# Designing a minibinder against a DUF2441 protein

The target is a DUF2441 domain-containing protein from Rhizobiaceae.

Target sequence: MPLYHLAMFPLREGSIIEPGNFGRMLHLYKYATDNGWMVARELAFEMARLRVAPEAPSRLKACYALGSLEEARRYQDTNARFNVMIEVELSEPDAPQHWGYMQHFDGFVQQEFMPAVSIRADAYWSGVGTGDRELVTASGLRVLRMVS

Starting minibinder: MSEKNKPRVEFRDDGTLVIFSGSADDSVNQEVDLNSPEFKERLAIFREFLKSQGLPLSEKQAKKKYLILIASENGIELELED

Structure prediction before any mutation:
């Protein structure tokens, strides 16, 4: 089944996008100049993973993909207009993976953060939700082609 | 016994950043011509995105962050001078 990834810049066909990009970026975050709420959210989600789905891959050590072109276009339009769309395949298809509902990242300002983030993270790792999903995988992603 | 090379980046004199996979054959994953219209356009879009998120970085700062992100997708924690 085709998978889609949003990359910062075009890559050659056959290239492997390495897992752990998100974790590498969080290690580079500076206190005063980067989004501290994103760090807090991701730490809460990692703690929830350890409770709810310890066999699932850590978001900090994973790659991300979308399961259809339509879903990838929605994500790009909403969150990642600066990215390029690529069609990918798993380089290690048997590696741990989790399909999480992206709704759990929407509208954190609707409720008090600490209770809300815990509920959302538990639901995400339990596979509960509706709408668009993202693949979180311990696998690398092999670039098949650029998608315009 | 057998060891993989690590992914690495090389800045060429012609203004191209080249990213090597670190695979046994040391294949190239990415060539980023920092002077190309494509790079300049994408950097501008990225910079506007950052501004919309409350991070109005200078072009130099945004370029640094952009290159760090590009390298990170290849498994590289790139360090650049300020």
């Amino acid at each position: 089944m085709p998978l889609y990834h949003l990359a910062m810049f075009p890559l050659r066909e056959g290239s492997i996008i390495e897992p752990g990009n998100f974790g590498r970026m969080l290690h580079l975050y500076k206190y005063a100049t980067d989004n501290g709420w994103m760090v807090a959210r991701e730490l809460a989600f990692e703690m929830a993973r350890l409770r709810v789905a310890p066999e699932a891959p850590s978001r900090l050590k994973a790659c991300y993909a979308l399961g259809s072109l339509e879903e990838a276009r929605r994500y790009q339009d909403t969150n990642a207009r600066f990215n390029v769309m690529i069609e990918v395949e798993l380089s290690e298809p048997d590696a741990p993976q989790h399909w999480g509902y992206m709704q759990h990242f929407d509208g954190f300002v609707q409720q008090e953060f600490m209770p809300a983030v815990s509920i959302r993270a538990d639901a995400y790792w339990s596979g509960v939700g509706t709408g668009d999903r993202e693949l979180v995988t311990a696998s690398g992603l092999r670039v098949l082609r650029m998608v315009s | 016994m057998s060891e993989k090379n690590k992914p690495r980046v090389e800045f060429r004199d012609d203004g191209t950043l080249v990213i090597f996979s670190g695979s046994a054959d040391d294949s190239v994953n990415q060539e980023v011509d920092l002077n190309s219209p494509e790079f300049k356009e994408r950097l501008a879009i990225f910079r506007e995105f950052l501004k919309s998120q409350g991070l109005p970085l200078s072009e130099k700062q945004a370029k640094k962050k952009y290159l760090i992100l590009i390298a990170s997708e290849n498994g590289i924690e790139l360090e650049l001078e300020d």

Every structure and outcome here comes from prediction, not from laboratory measurement.

## 1. E38->D/F39->Y

With E38->D/F39->Y, binding is expected to decrease sharply relative to the starting design, our baseline. Both original residues pack against target F9. The shorter D38 only grazes target P10, and Y39 makes no consistent contact. Lost cover over the hydrophobic F9 ring is a plausible cause, though we cannot separate the mutations.

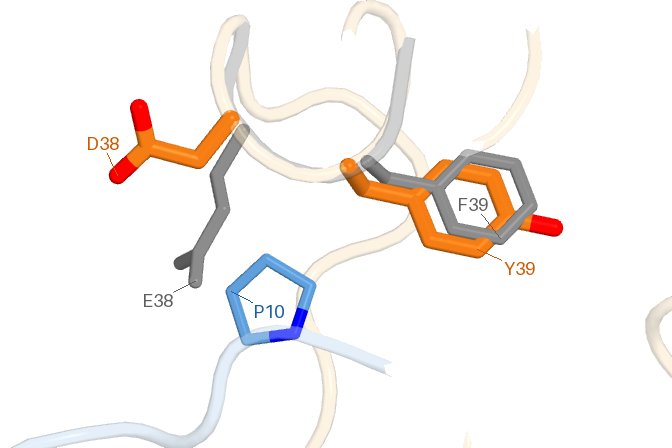
E38->D/F39->Y near target P10, with old side chains gray (overlaid on the new pose), new ones orange and target residues blue. Here and below, any dashes link polar atoms that lie close in one sampled model; a bond that most other predictions lack is treated as absent in the text.

## 2. E38->Q/I70->M

E38->Q/I70->M appears to impair predicted binding. Both positions keep their contact with target F9, and Q38 adds target P10. However, the binder shifts: its E77 gains a salt bridge to target K30, while packing is lost on target M8, S15 and M25. Those losses may outweigh the gains.

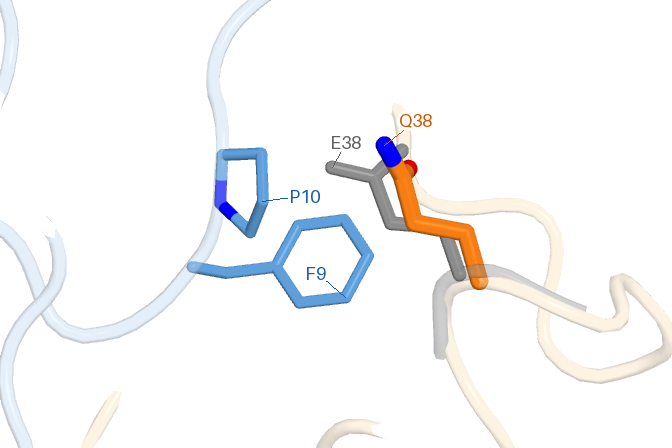
E38->Q with target F9 and P10, the old binder overlaid on the new pose.

## 3. Q30->R/I45->T

Next we model Q30->R/I45->T, which appears to weaken binding severely. Binder Q30 normally hydrogen-bonds to the backbone of target F9 and P10, while I45 packs on target F82. The mutant cannot be placed reliably. Arginine may fit that backbone poorly, or threonine may offer too little nonpolar surface.

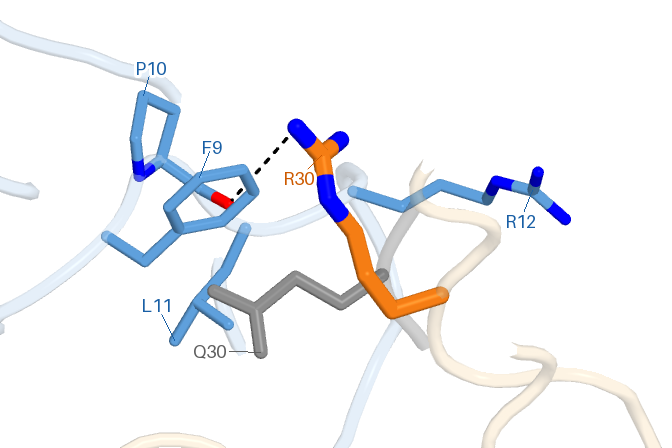
Q30->R with target F9, P10, L11 and R12.

## 4. N29->T

If the binder takes on N29->T, its predicted engagement is about the same, and the baseline stays. Threonine keeps the backbone hydrogen bond with target R12 and the packing on target S15, but loses the hydrogen bonds to S15. The pose shifts, giving up a salt bridge to target R12 and some M25 packing for salt bridges to target E18 and K30, perhaps an even trade.

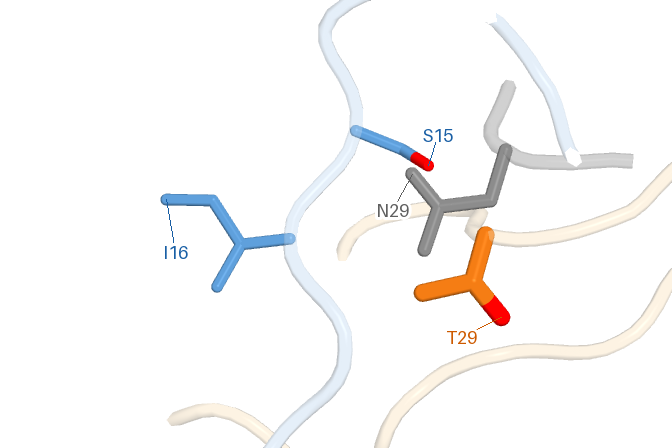
N29->T with target S15 and I16.

## 5. Q30->F/S72->D/E73->S

For Q30->F/S72->D/E73->S, the model expects binding to fall steeply. In the baseline, binder S72 hydrogen-bonds to target N21, while Q30 and E73 bond to the backbone of the target's M8–P10 loop. No dependable pose emerges for the mutant. Phenylalanine cannot make glutamine's side-chain bonds and serine lacks glutamate's reach, but any of the mutations could be responsible.

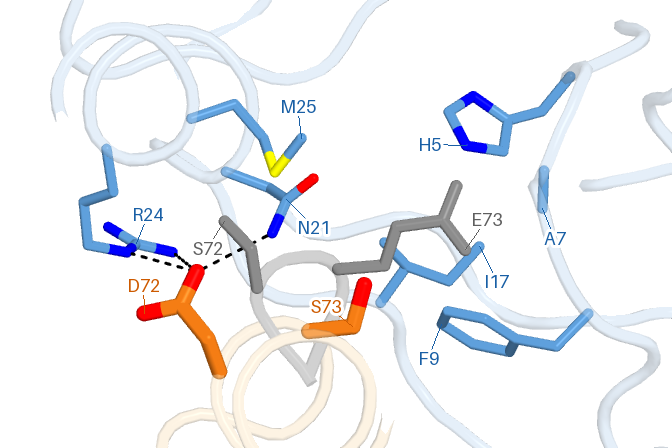
S72->D/E73->S with target residues including A7, F9, N21, R24 and M25.

## 6. N29->H/Q30->Y/L69->W

N29->H/Q30->Y/L69->W makes the modeled binder much less sticky. Rings replace the amides beside target P10 and S15, and tryptophan replaces a leucine resting on target M8 and M25. The placement becomes uncertain, possibly through crowding. Every mutant that replaces binder Q30 has fared badly so far, though always with other changes.

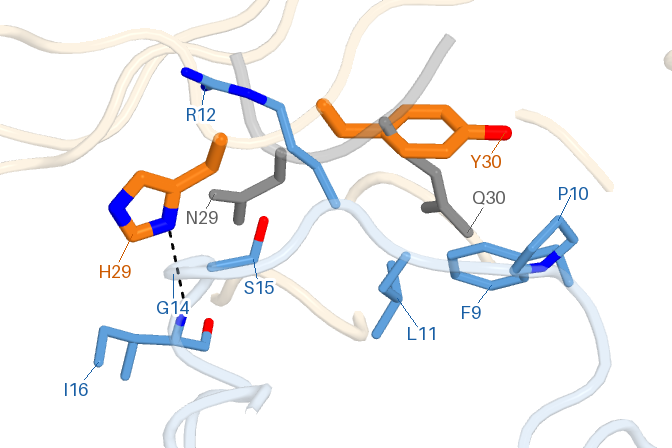
N29->H/Q30->Y with target F9 through R12 and G14 through I16.

## 7. L69->A

With L69->A, binding is expected to increase, and this mutant becomes the baseline. Leucine in the binder's second helix packs on target M8 and M25, whereas alanine only brushes M8. The binder repositions, losing contacts with target S15, N21 and M25. Meanwhile its R42 and Y66 gain packing on target F82, and its P7 on target R24. Removing bulk may let the whole interface settle better.

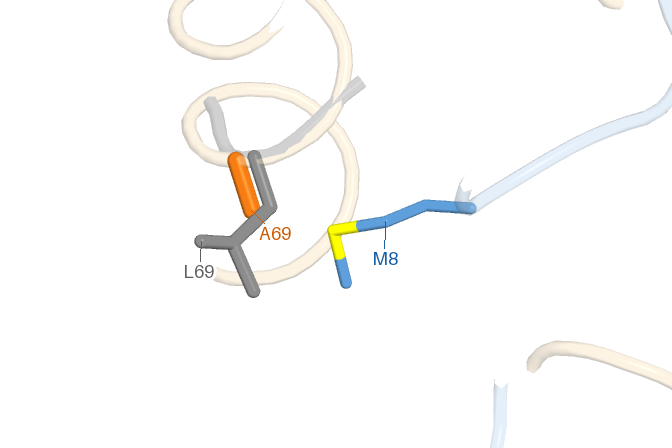
L69->A with target M8, the old binder overlaid on the new pose.

## 8. E73->N

E73->N appears to impair predicted binding greatly. Asparagine keeps both the packing on target M8 and the hydrogen bond to its backbone, losing only the contact with target A7. Glutamate's length or charge may matter, but the contacts alone do not explain so large a drop.

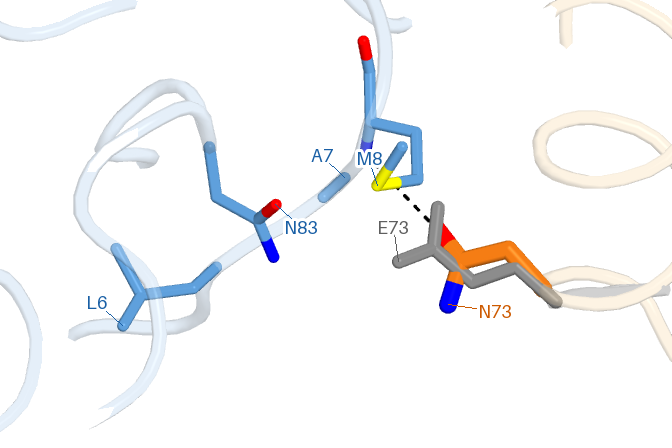
E73->N with target L6, A7, M8 and N83.

## 9. R42->Q/F49->E

Here we model R42->Q/F49->E in the binder's first helix, and it appears to enhance binding. Both mutations join the baseline.

Binder R42 hydrogen-bonds to the backbone of target M8 and F82 and packs on target F9, F82 and V84. Q42 keeps the F82 bond and V84 contact, and now rests on target P10. F49 has no stable partner in the preceding baseline, whereas E49 packs on target F82, presumably through its methylene groups.

Elsewhere, binder T16, I19 and S21 reach target R12, F9 and E18 respectively, while N29 loses its bonds to target R12 and S15. The benefit may lie in this rearrangement, and neither mutation can claim it alone.

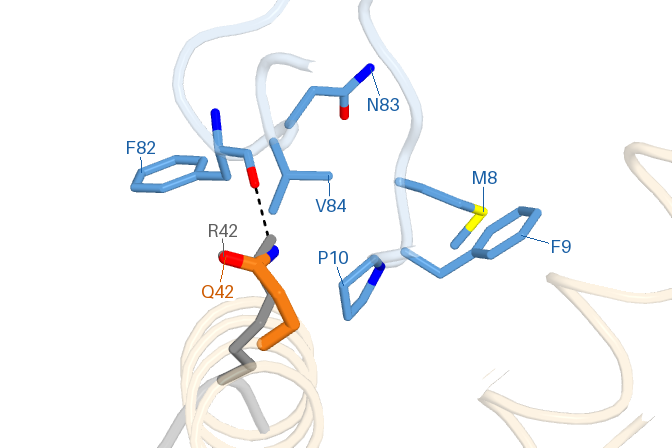
R42->Q with target M8, F9, P10, F82, N83 and V84.

## 10. V32->A

If the binder takes on V32->A, its predicted engagement is impaired. Alanine still touches target F9, but binder D33 next door loses its salt bridge to target R12. Valine's branched side chain suits a strand, so it may steady this segment while covering more of the ring.

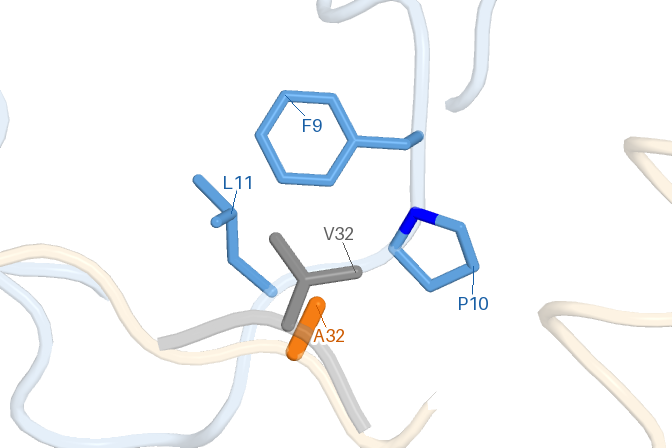
V32->A with target F9, P10 and L11.

## 11. F46->Y

For F46->Y, the model expects binding to hold, and the baseline keeps phenylalanine. Either ring packs on target M8, a flexible nonpolar partner well suited to aromatics. The added hydroxyl seems tolerated but finds no hydrogen bond to the target.

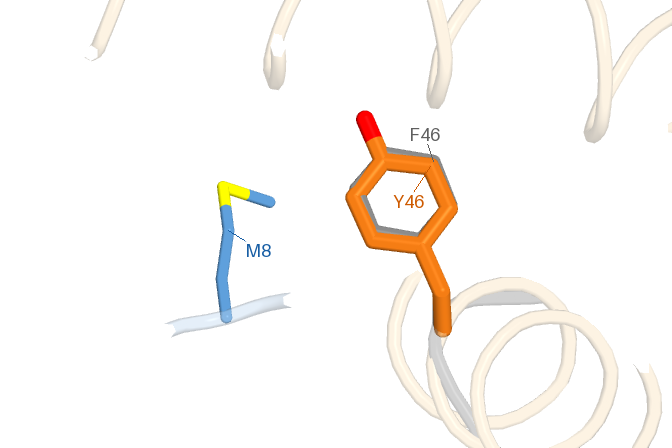
F46->Y with target M8.

## 12. V28->E/Q42->D/E49->L

V28->E/Q42->D/E49->L leaves the modeled binder far less sticky, with no trustworthy pose. Binder V28 packs on target I16 and E18, so a glutamate there could be repelled by E18. Aspartate may be too short to reproduce Q42's bond to the target F82 backbone. The effect of swapping E49 for leucine beside that ring remains unresolved.

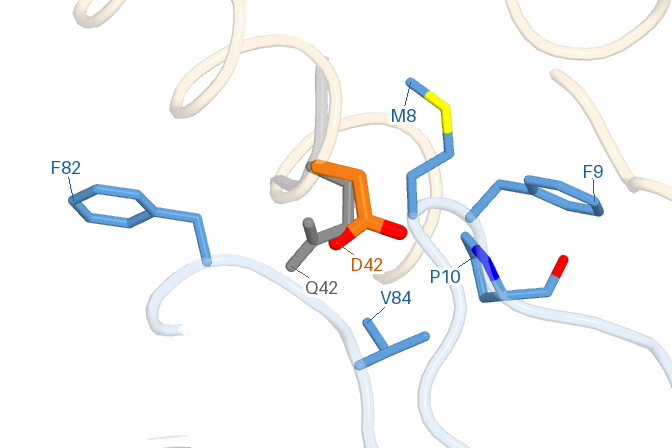
Q42->D overlaid on the earlier pose, with target M8, F9, P10, F82 and V84.

## 13. G75->Q

With G75->Q, binding is expected to decrease drastically. This binder loop glycine only skims target R24, M25 and L28, yet replacing it leaves the complex without a reliable pose. There may be no room for a side chain, or the loop may need backbone angles that favor glycine.

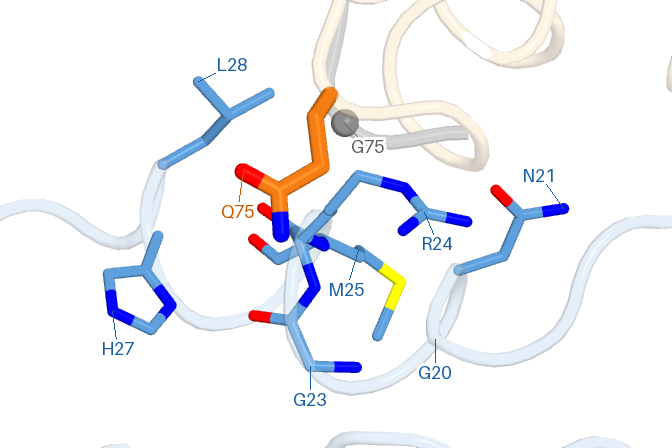
G75->Q overlaid on the earlier pose, with target residues including N21, R24, M25 and L28.

## 14. S21->Q/V28->K/S72->F

S21->Q/V28->K/S72->F appears to improve predicted binding and becomes the baseline. Binder Q21 retains serine's contacts with target E18 and N21, and its longer side chain adds hydrogen bonds to the backbone of target I16 and E18. K28 packs on target I16 and E18 as valine does. Its charge may suit E18, although no salt bridge appears.

Binder S72 makes only glancing contact with target M25 and L28, whereas F72 packs on both and on target Y29, plausibly burying a hydrophobic patch. The gain belongs to the mutations as a set.

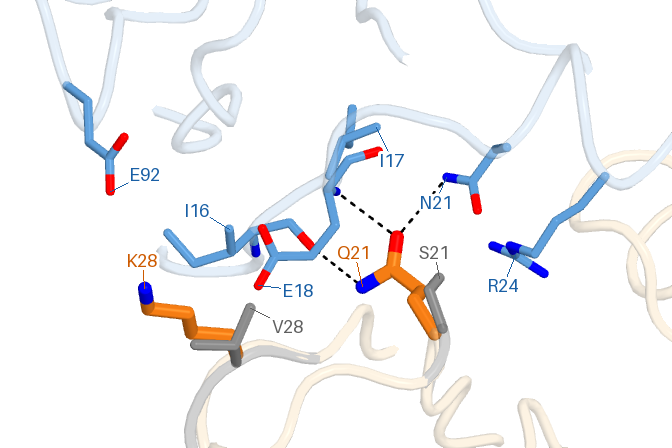
S21->Q/V28->K with target I16, I17, E18, N21, R24 and E92.

## 15. E31->K/Q42->F/Y66->H

We now model E31->K/Q42->F/Y66->H, which appears to impair binding heavily. Binder K31 keeps its backbone bonds to target R12 and S15, but replaces the R12 salt bridge with a meeting of like charges. F42 still packs on target P10 and V84 but loses the bond to the F82 backbone. H66 keeps tyrosine's bond to the target M8 backbone but loses its packing on M8 and F9. Each loss could contribute.

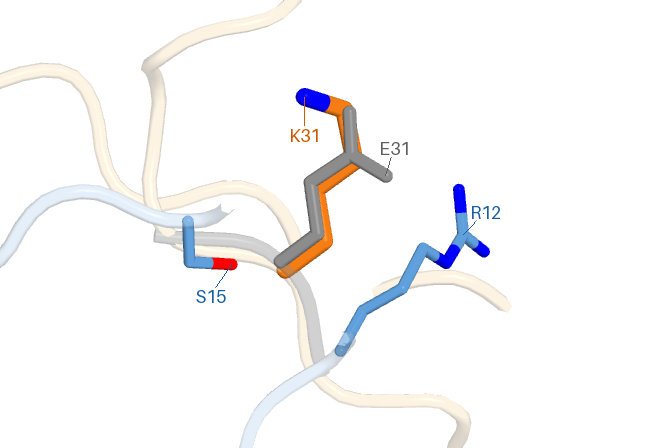
E31->K with target R12 and S15.

## 16. I19->W/D33->Y/E38->S

If the binder takes on I19->W/D33->Y/E38->S, its predicted engagement is much poorer, and its position cannot be settled. Tryptophan may crowd the space where binder I19 meets target F9. Tyrosine cannot form D33's salt bridge to target R12, and serine may fall short of target P10, on which E38 packs.

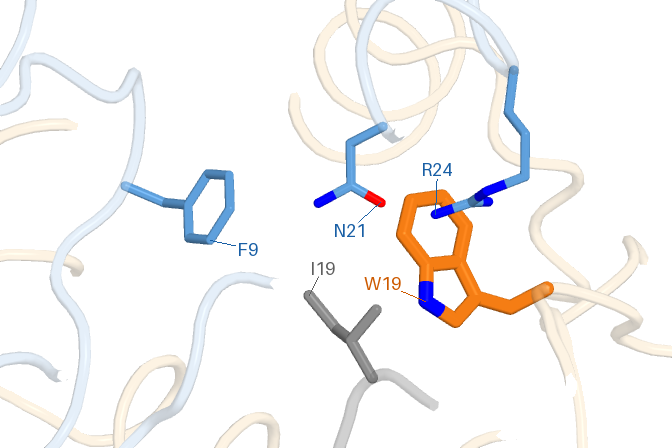
I19->W overlaid on the earlier pose, with target F9, N21 and R24.

## What this target wants from a binder

The best design is mutant 14, carrying S21->Q/V28->K/R42->Q/F49->E/L69->A/S72->F. It is predicted to bind far better than the start, with a confidently modeled interface.

Final sequence: MSEKNKPRVEFRDDGTLVIFQGSADDSKNQEVDLNSPEFKEQLAIFREELKSQGLPLSEKQAKKKYLIAIAFENGIELELED

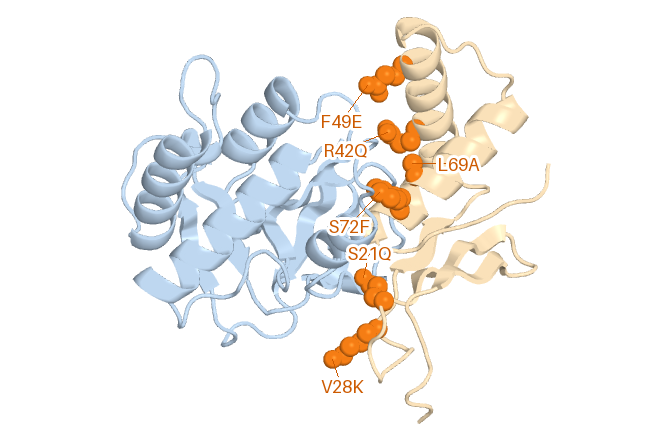
The final complex, with the target pale blue, the binder pale orange and side chains that differ from the start as orange spheres.

The predictions favor nonpolar cover for target M8 and F9, supplied by binder I19, V32, Y66, I70 and an aromatic at 46, either phenylalanine or tyrosine. Binder I45 and E49 rest on target F82. Alanine is preferred over leucine at binder position 69, and the best design sets F72 against target M25, L28 and Y29.

Around this packing, the predictions favor acidic binder residues at 31 and 33 facing target R12, and glutamines at 21 and 42 that reach the target backbone. Most of these preferences rest on combined mutations and are therefore tentative.

The clearest changes to avoid, each tested alone, are shrinking binder V32 to alanine, replacing E73 with asparagine and putting glutamine at G75. More cautiously, the predictions argue against replacing binder Q30, adding positive charge beside target R12 or adding negative charge beside target E18.